The site on Stage V sporulation protein G, from Bacillota, poses a problem of mixed chemistry. Its strands and loops place lysines and arginines beside hydrophobic side chains, so an antibody Fv must accommodate both charge and nonpolar surface.

Target: MEFKAEIKKTFTGPDKLRAVCSVILDDCFLVKNVRVVEGEKGLFVSLPSRRNVKGEWVEHCFPMTKELRAKLSAAVLEAYEAAVQNEAAAVS

Starting Fv: VH: EVQLEQSGAELMKPGASVKISCKATGYSIDDHQLEWIKQRPGHSLEWIGEIDINGGMPYYNEKVKGKVTFTADASSNTAYMQLSSLTSEDSAVYYCAREDNGFDYWGQGTTLTVSS VL: DIELTQSPATLSVTPGDSVSLSCRASQSISIFLHWYQQKSHESPRLLIKYIKIQDSGIPSRFSGSGSGTDFTLSINSVETEDFGVYFCQQDNKYPYTFGGGTKLDIK

Predicted starting complex, target first:
Amino acid sequence: MEFKAEIKKTFTGPDKLRAVCSVILDDCFLVKNVRVVEGEKGLFVSLPSRRNVKGEWVEHCFPMTKELRAKLSAAVLEAYEAAVQNEAAAVS
Amino acid sequence: EVQLEQSGAELMKPGASVKISCKATGYSIDDHQLEWIKQRPGHSLEWIGEIDINGGMPYYNEKVKGKVTFTADASSNTAYMQLSSLTSEDSAVYYCAREDNGFDYWGQGTTLTVSS
Amino acid sequence: DIELTQSPATLSVTPGDSVSLSCRASQSISIFLHWYQQKSHESPRLLIKYIKIQDSGIPSRFSGSGSGTDFTLSINSVETEDFGVYFCQQDNKYPYTFGGGTKLDIK
């Protein structure tokens, strides 16, 4: 399964959100509202989520294996690092 | 049926503030991002920004930062855009639109006229 | 900001003609290109999303194509109800941007 991550915008500031992006699977399936978030253990990739009746965040779509989640996260984080470099260059 | 109903036309003086409402029926505004778009005669459509009403933050086009504020009231299923420090450059039709893989439903537009 | 350039600015046709409207992006916007129709005194209406996917209820005579930076809206056999202005719009990057529009007029 091939992943293409498209970073819509990167963020800096006091909150934990670092990017919003989309992921295209095998050039034929779009996952919107994927986020890069600063967690206690470093950056992590959050899939589209909503609160359930208990107030917990639940992913609506997600990789079902640890291996696939790692591949998706790596693709998103690689795109994030490239986007941070490009936005820094555009500001200057 | 999904519908976005905007507040009526406004005639304002320079320096004033105005609040435009966008009431949704047929869906909950918590379920979709809401977009705001400006259209002046003789100019392109201009994206003002968006708000994710379900716990998200608004995002404003840098061109309007400091002039525009987005709010929403979930209990009335209504979103609002406030424009401050009005000038003649703010005279335009303003639309709200639902984001659902494109801007699939639009309000009827609110005409704002700023004149001395 | 990503600039979208639409051409031609105005296109005059007779009902029954087939036409193509161009939208060119200043940098790649991947699949994130949508098309809208705006008739006189009306709000815009979503026609095509993600280059080529018709929105619900849109007539099959409207189709989209292209990739990356060059996109086309095609109208096969224009009907009188199709006259108006057509806009492309990208949501690949903030800020979202629109093209300047193509006006489709009766000849």

All structures and outcomes here are computed, not measured, so every statement about binding is a prediction. Numbering is sequential along each chain. The parent is the best design so far, and it changes only where stated.

## Mutant 1

The heavy chain takes arginine in place of Asp52, which pairs with target Arg35. The light chain takes phenylalanine in place of Asp91 and methionine in place of Tyr96, which respectively graze and hydrogen-bond to target Lys8. The predicted loss is large. The new arginine and methionine make no stable contact, and charge reversal beside Arg35 plausibly contributes.

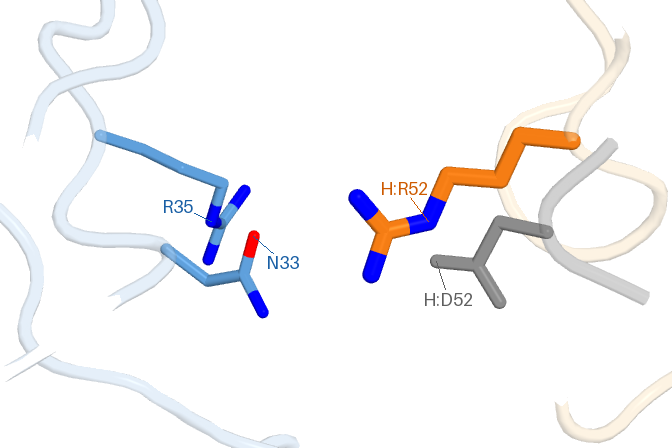
Arginine in place of heavy-chain Asp52 near target Asn33 and Arg35, with the old side chain gray, the new orange and the target blue. Dashes in these pictures mark polar contacts in a single prediction; some don't hold up in repeat predictions, and the text doesn't count them.

## Mutant 2

The light chain takes asparagine in place of Ser30, tryptophan in place of Tyr50 and glutamate in place of Tyr94. The originals pack against target Glu6, Leu30 and the Lys8–Lys9 pair, respectively. The mutant scores below the parent. The glutamate forms a salt bridge with Lys9, but light-chain Lys93 loses its contacts and heavy-chain Asp31 releases target Arg50, perhaps outweighing it.

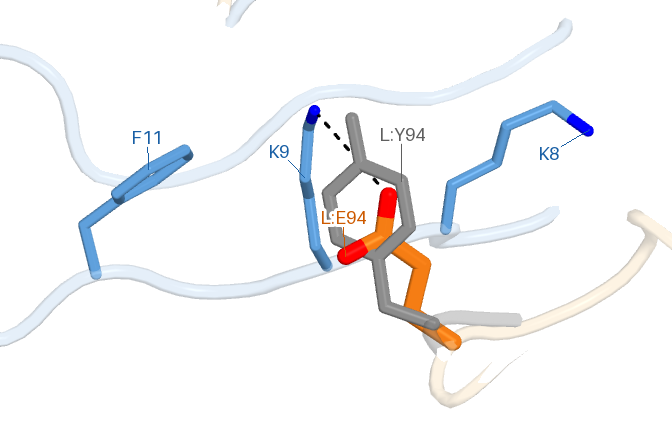
Glutamate in place of light-chain Tyr94, with target Lys8, Lys9 and Phe11.

## Mutant 3

Valine stands in place of light-chain Ile31, which covers target Ile24, and tyrosine in place of light-chain Phe32, which covers target Glu6, Ser22 and Leu30. The predicted effect is negative. The tyrosine hydrogen-bonds to Glu6, but the shorter valine hardly reaches Ile24, suggesting a cost in packing.

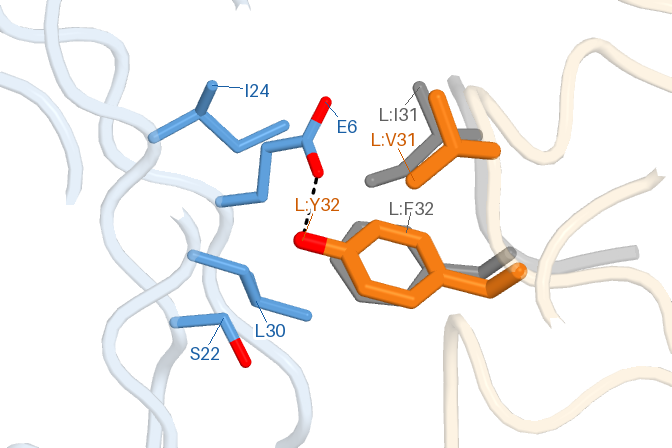
Light-chain valine 31 and tyrosine 32, with target Glu6, Ser22, Ile24 and Leu30.

## Mutant 4

The heavy chain takes proline in place of Asp31, threonine in place of Tyr59 and lysine in place of Asn101, residues that contact target Arg50, Phe11 and Lys32, respectively. Aspartate also stands in place of light-chain Tyr50, which rests on target Leu30. The set is predicted to be very harmful. No reliable complex emerges, though lost aromatic packing and a lysine facing Lys32 are plausible causes.

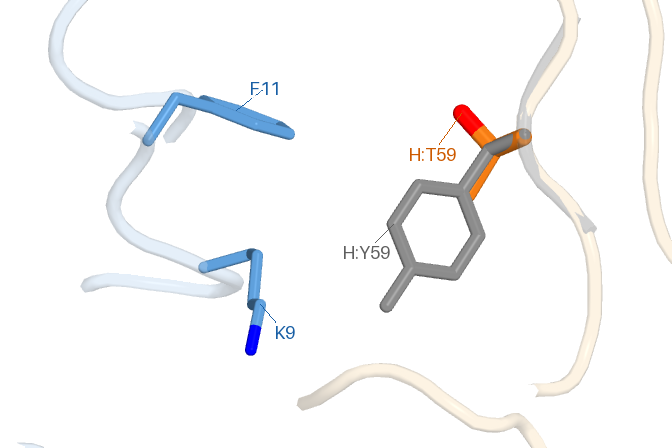
Threonine in place of heavy-chain Tyr59, laid onto the parent's pose, with target Lys9 and Phe11.

## Mutant 5

The heavy chain takes glycine in place of Asp30 and lysine in place of Asn54, both marginal neighbors of target Arg50. The light chain takes threonine in place of Ile31, on target Ile24, and serine in place of Asp91, near target Lys8. A predicted loss follows. Packing on Ile24 fades and heavy-chain Asp31 loses its salt bridge to Arg50, possibly because the nearby loops become more positive.

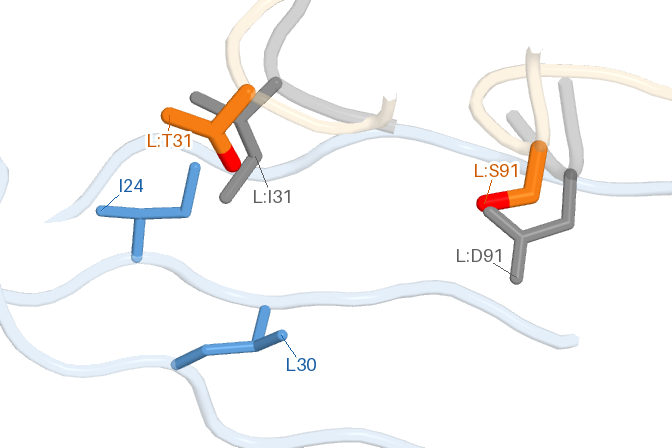
Light-chain threonine 31 and serine 91, with target Ile24 and Leu30.

## Mutant 6

Glycine stands in place of heavy-chain Asn54, which brushes target Arg50 and Trp57. The light chain takes leucine in place of Asn92, near target Glu6 through Lys8, and serine in place of Lys93, which hydrogen-bonds to the target Ile7 backbone. The mutant scores far below the parent. Its placement is too uncertain for contacts to explain why.

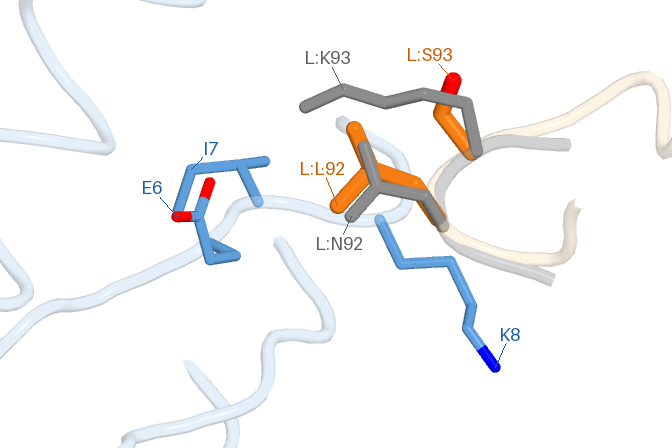
Light-chain leucine 92 and serine 93, with target Glu6, Ile7 and Lys8.

## Mutant 7

The heavy chain takes lysine in place of Met57, which grazes target Asp15, and glutamate in place of Asn101, a partner of target Lys32. The light chain takes phenylalanine in place of Ile31 and valine in place of Lys93, which engage target Ile24 and Ile7, respectively. The predicted effect is strongly negative. With no dependable pose, the cause remains open.

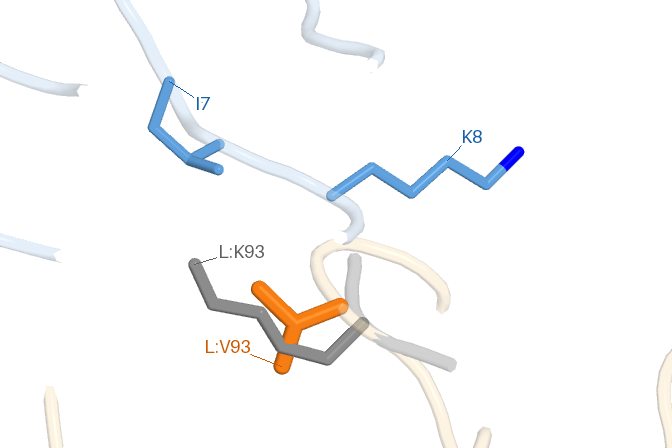
Valine in place of light-chain Lys93, with target Ile7 and Lys8.

## Mutant 8

Proline stands in place of heavy-chain Ile53, which has no stable contact. Phenylalanine stands in place of light-chain Tyr94, which packs on target Lys8 and Lys9 and bonds backbone to backbone with Lys8. The pair is predicted to be harmless, with no clear gain, and is not kept. The phenylalanine preserves these contacts, so the hydroxyl appears dispensable.

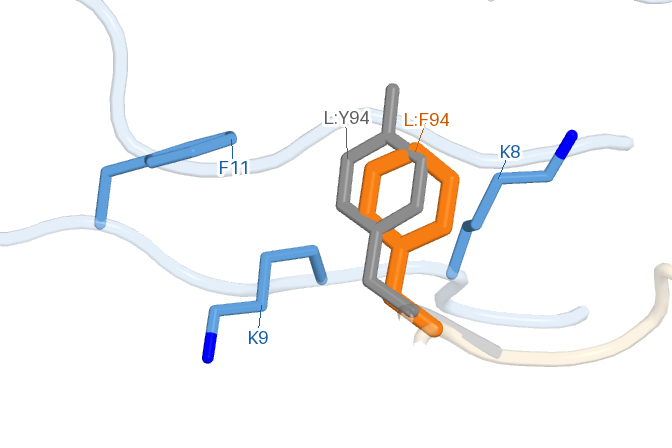
Phenylalanine in place of light-chain Tyr94, with target Lys8, Lys9 and Phe11.

## Mutant 9

The light chain takes asparagine in place of Ser30, against target Glu6, and arginine in place of Phe32, against target Glu6, Ser22 and Leu30. This is predicted to be harmful. The arginine hydrogen-bonds to Ser22 but gives up the ring's packing and sits near target Lys8 and Lys32, where repulsion is likely.

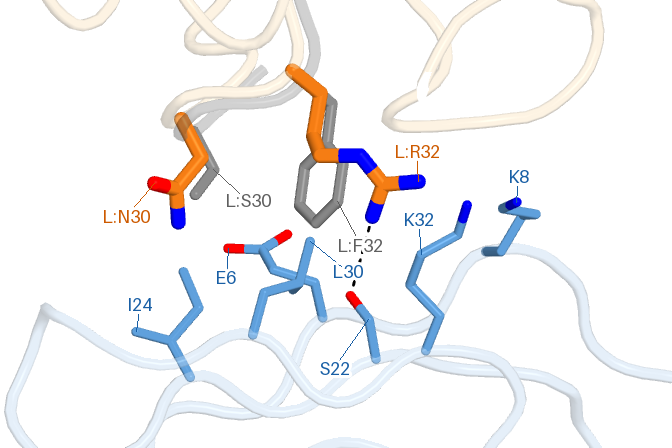
Light-chain asparagine 30 and arginine 32, with target Glu6, Lys8, Ser22, Ile24, Leu30 and Lys32.

## Mutant 10

Tyrosine stands in place of heavy-chain Gly55, which has no stable contact, and phenylalanine in place of light-chain Tyr94, on target Lys8 and Lys9. The mutant scores above the parent and replaces it. The new tyrosine packs against target Arg35 and Trp57 and hydrogen-bonds to the target Ser49 backbone, while heavy-chain Asp30, Gln33 and Asn54 gain hydrogen bonds. Since the phenylalanine appears neutral in mutant 8, the tyrosine probably supplies the gain.

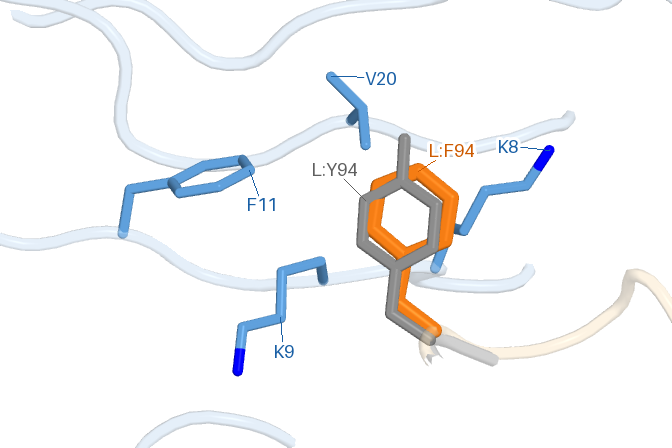
Phenylalanine in place of light-chain Tyr94, with target Lys8, Lys9, Phe11 and Val20.

## Mutant 11

Threonine stands in place of heavy-chain Asp30, which has a backbone hydrogen bond with target Arg50. The light chain takes leucine in place of Asn92, near target Glu6, and asparagine in place of Tyr96, which packs on and hydrogen-bonds to target Lys8. The result is a predicted loss. The leucine packs on Glu6, but the other two positions disengage and both hydrogen bonds to target Ser49 disappear, likely costing more.

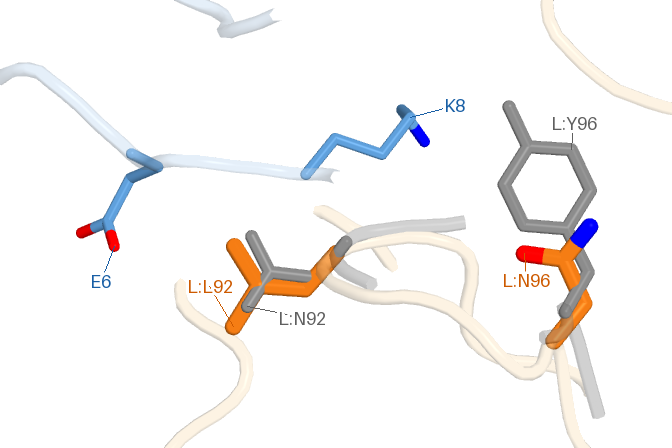
Light-chain leucine 92 and asparagine 96, with target Glu6 and Lys8.

## Mutant 12

Tyrosine stands in place of heavy-chain Asn54, which engages target Ser49 and Arg50. The light chain takes tyrosine in place of Phe32, on the patch around target Leu30, and arginine in place of Lys93, bonded to target Ile7. The mutant scores far below the parent. The heavy-chain tyrosine reaches target Arg51 and Trp57, but the Ser49 and Ile7 bonds vanish and the light-chain tyrosine covers less surface. The larger side chains may disturb the fit.

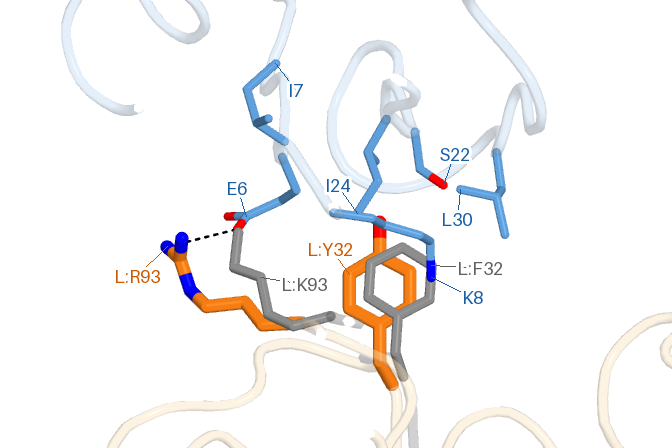
Light-chain tyrosine 32 and arginine 93, with target Glu6, Ile7, Lys8, Ser22, Ile24 and Leu30.

## Mutant 13

The heavy chain takes glutamate in place of both Asp31, paired with target Arg50, and Tyr55, against target Arg35, Ser49 and Trp57. The light chain takes tyrosine in place of Lys93, bonded to target Ile7, and tryptophan in place of Phe94, on target Lys8 and Lys9. The predicted effect is negative. A new salt bridge to Arg35 and packing on target Phe11 apparently fail to offset lost bonds to Ser49, Ile7 and Arg50.

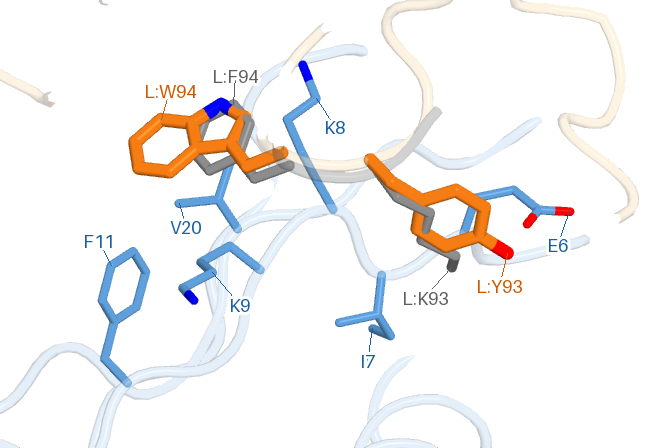
Light-chain tyrosine 93 and tryptophan 94, with target Glu6 through Lys9, Phe11 and Val20.

## Mutant 14

Asparagine stands in place of heavy-chain Tyr55, against target Arg35 and Trp57. The light chain takes serine in place of Tyr50, methionine in place of Lys93 and aspartate in place of Phe94, which contact target Leu30, Ile7 and Lys8, respectively. The predicted loss is large. The model finds no convincing pose, perhaps because three packing rings disappear together.

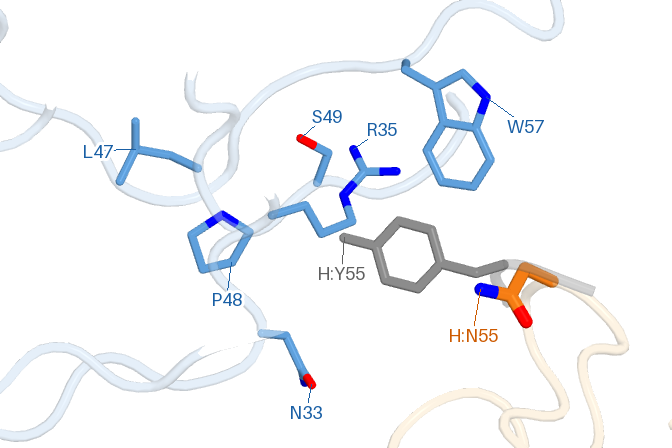
Asparagine in place of heavy-chain Tyr55, with target Asn33, Arg35, Leu47 through Ser49 and Trp57.

## Mutant 15

The heavy chain takes glutamate in place of Asp31 and aspartate in place of Glu99, which form salt bridges with target Arg50 and Lys32, respectively. Aspartate in place of heavy-chain Gly56 and leucine in place of light-chain Gln54 alter positions without stable contacts. The set is predicted to be helpful and becomes the parent. Both salt bridges fade and nothing new forms, so the contacts do not explain the gain.

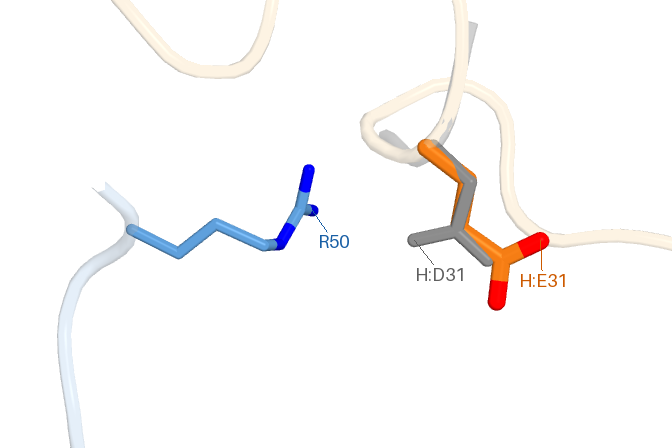
Glutamate in place of heavy-chain Asp31, with target Arg50.

## Mutant 16

Isoleucine stands in place of heavy-chain Glu31, which only grazes target Arg50. Threonine in place of heavy-chain Pro58 and glutamate in place of light-chain Asp55 alter positions without stable contacts. The predicted effect is positive, and all three carry forward. The isoleucine makes a backbone hydrogen bond with Arg50, which may help, although no change is isolated.

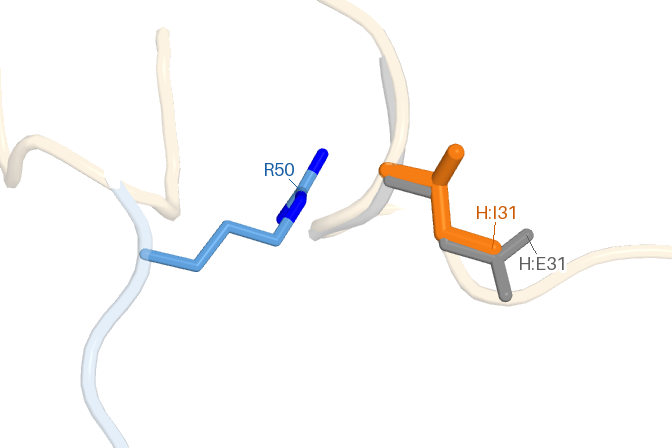
Isoleucine in place of heavy-chain Glu31, with target Arg50.

## Mutant 17

The light chain takes arginine in place of Tyr50, on target Leu30, and alanine in place of Phe94, on target Lys8 and Lys9. The mutant scores below the parent. The alanine keeps the backbone bond to Lys8, but both positions lose their packing and several other hydrogen bonds lapse. The rings probably help seat the light chain.

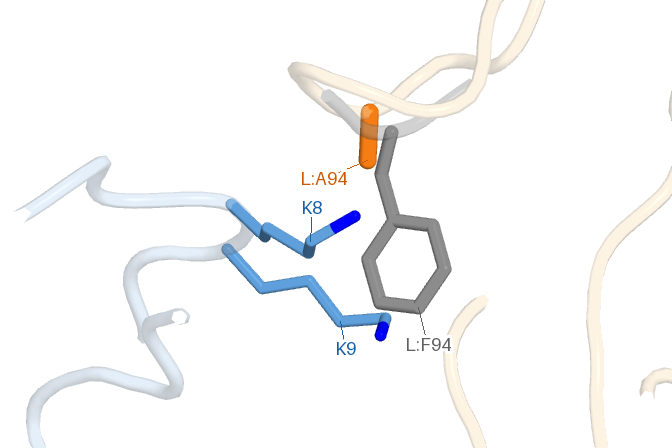
Alanine in place of light-chain Phe94, with target Lys8 and Lys9.

## Mutant 18

Phenylalanine stands in place of heavy-chain Tyr55, which engages target Arg35, Ser49 and Trp57. The light chain takes glutamate in place of Tyr50, on target Leu30, and glutamine in place of Asn92, near target Glu6. The combination is predicted to be very harmful. The pose is unresolved, but a missing hydroxyl or a charge against Leu30 could contribute.

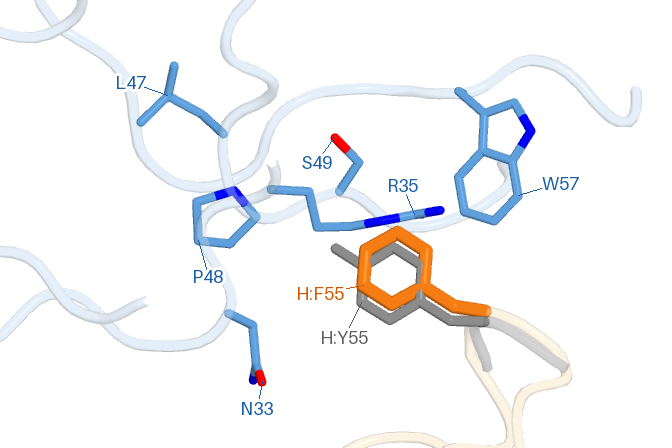
Phenylalanine in place of heavy-chain Tyr55, with target Asn33, Arg35, Leu47 through Ser49 and Trp57.

## Final design and site preferences

Mutant 16 is the best overall, with a confidently modelled interface and a large predicted gain over the start. It combines the changes from mutants 10, 15 and 16.

Final Fv: VH: EVQLEQSGAELMKPGASVKISCKATGYSIDIHQLEWIKQRPGHSLEWIGEIDINYDMTYYNEKVKGKVTFTADASSNTAYMQLSSLTSEDSAVYYCARDDNGFDYWGQGTTLTVSS VL: DIELTQSPATLSVTPGDSVSLSCRASQSISIFLHWYQQKSHESPRLLIKYIKILESGIPSRFSGSGSGTDFTLSINSVETEDFGVYFCQQDNKFPYTFGGGTKLDIK

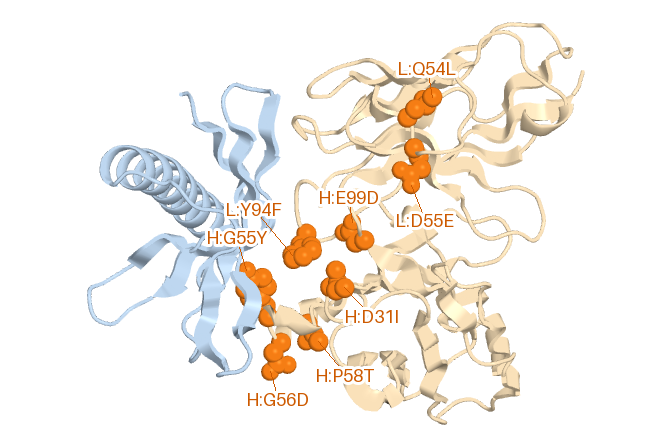
The final complex, with the target pale blue, the binder pale orange and side chains that differ from the start as orange spheres.

Because the changes come in groups, preferences at single positions are inferences. In the light chain, the predictions favor hydrophobic Ile31 and Phe32 and aromatic Tyr50 over target Ile24 and Leu30. Along the target's Ile7–Lys9 strand, they favor Lys93 for its hydrogen bond, phenylalanine or tyrosine at 94 for packing, and Tyr96 for both.

In the heavy chain, they favor Tyr55 against target Arg35 and Trp57, with Asn54 joining it at the target Ser49 backbone. Asp30 and Ile31 hold target Arg50, Tyr59 covers target Phe11, and polar Gln33 and Asn101 meet target Asn33 and Lys32.

The predictions disfavor replacing the packing rings with small or charged side chains and adding positive charge beside the target's lysines and arginines. Extra salt bridges do not ensure a gain, and close packing with hydrogen bonds to the target's backbone appears the better guide.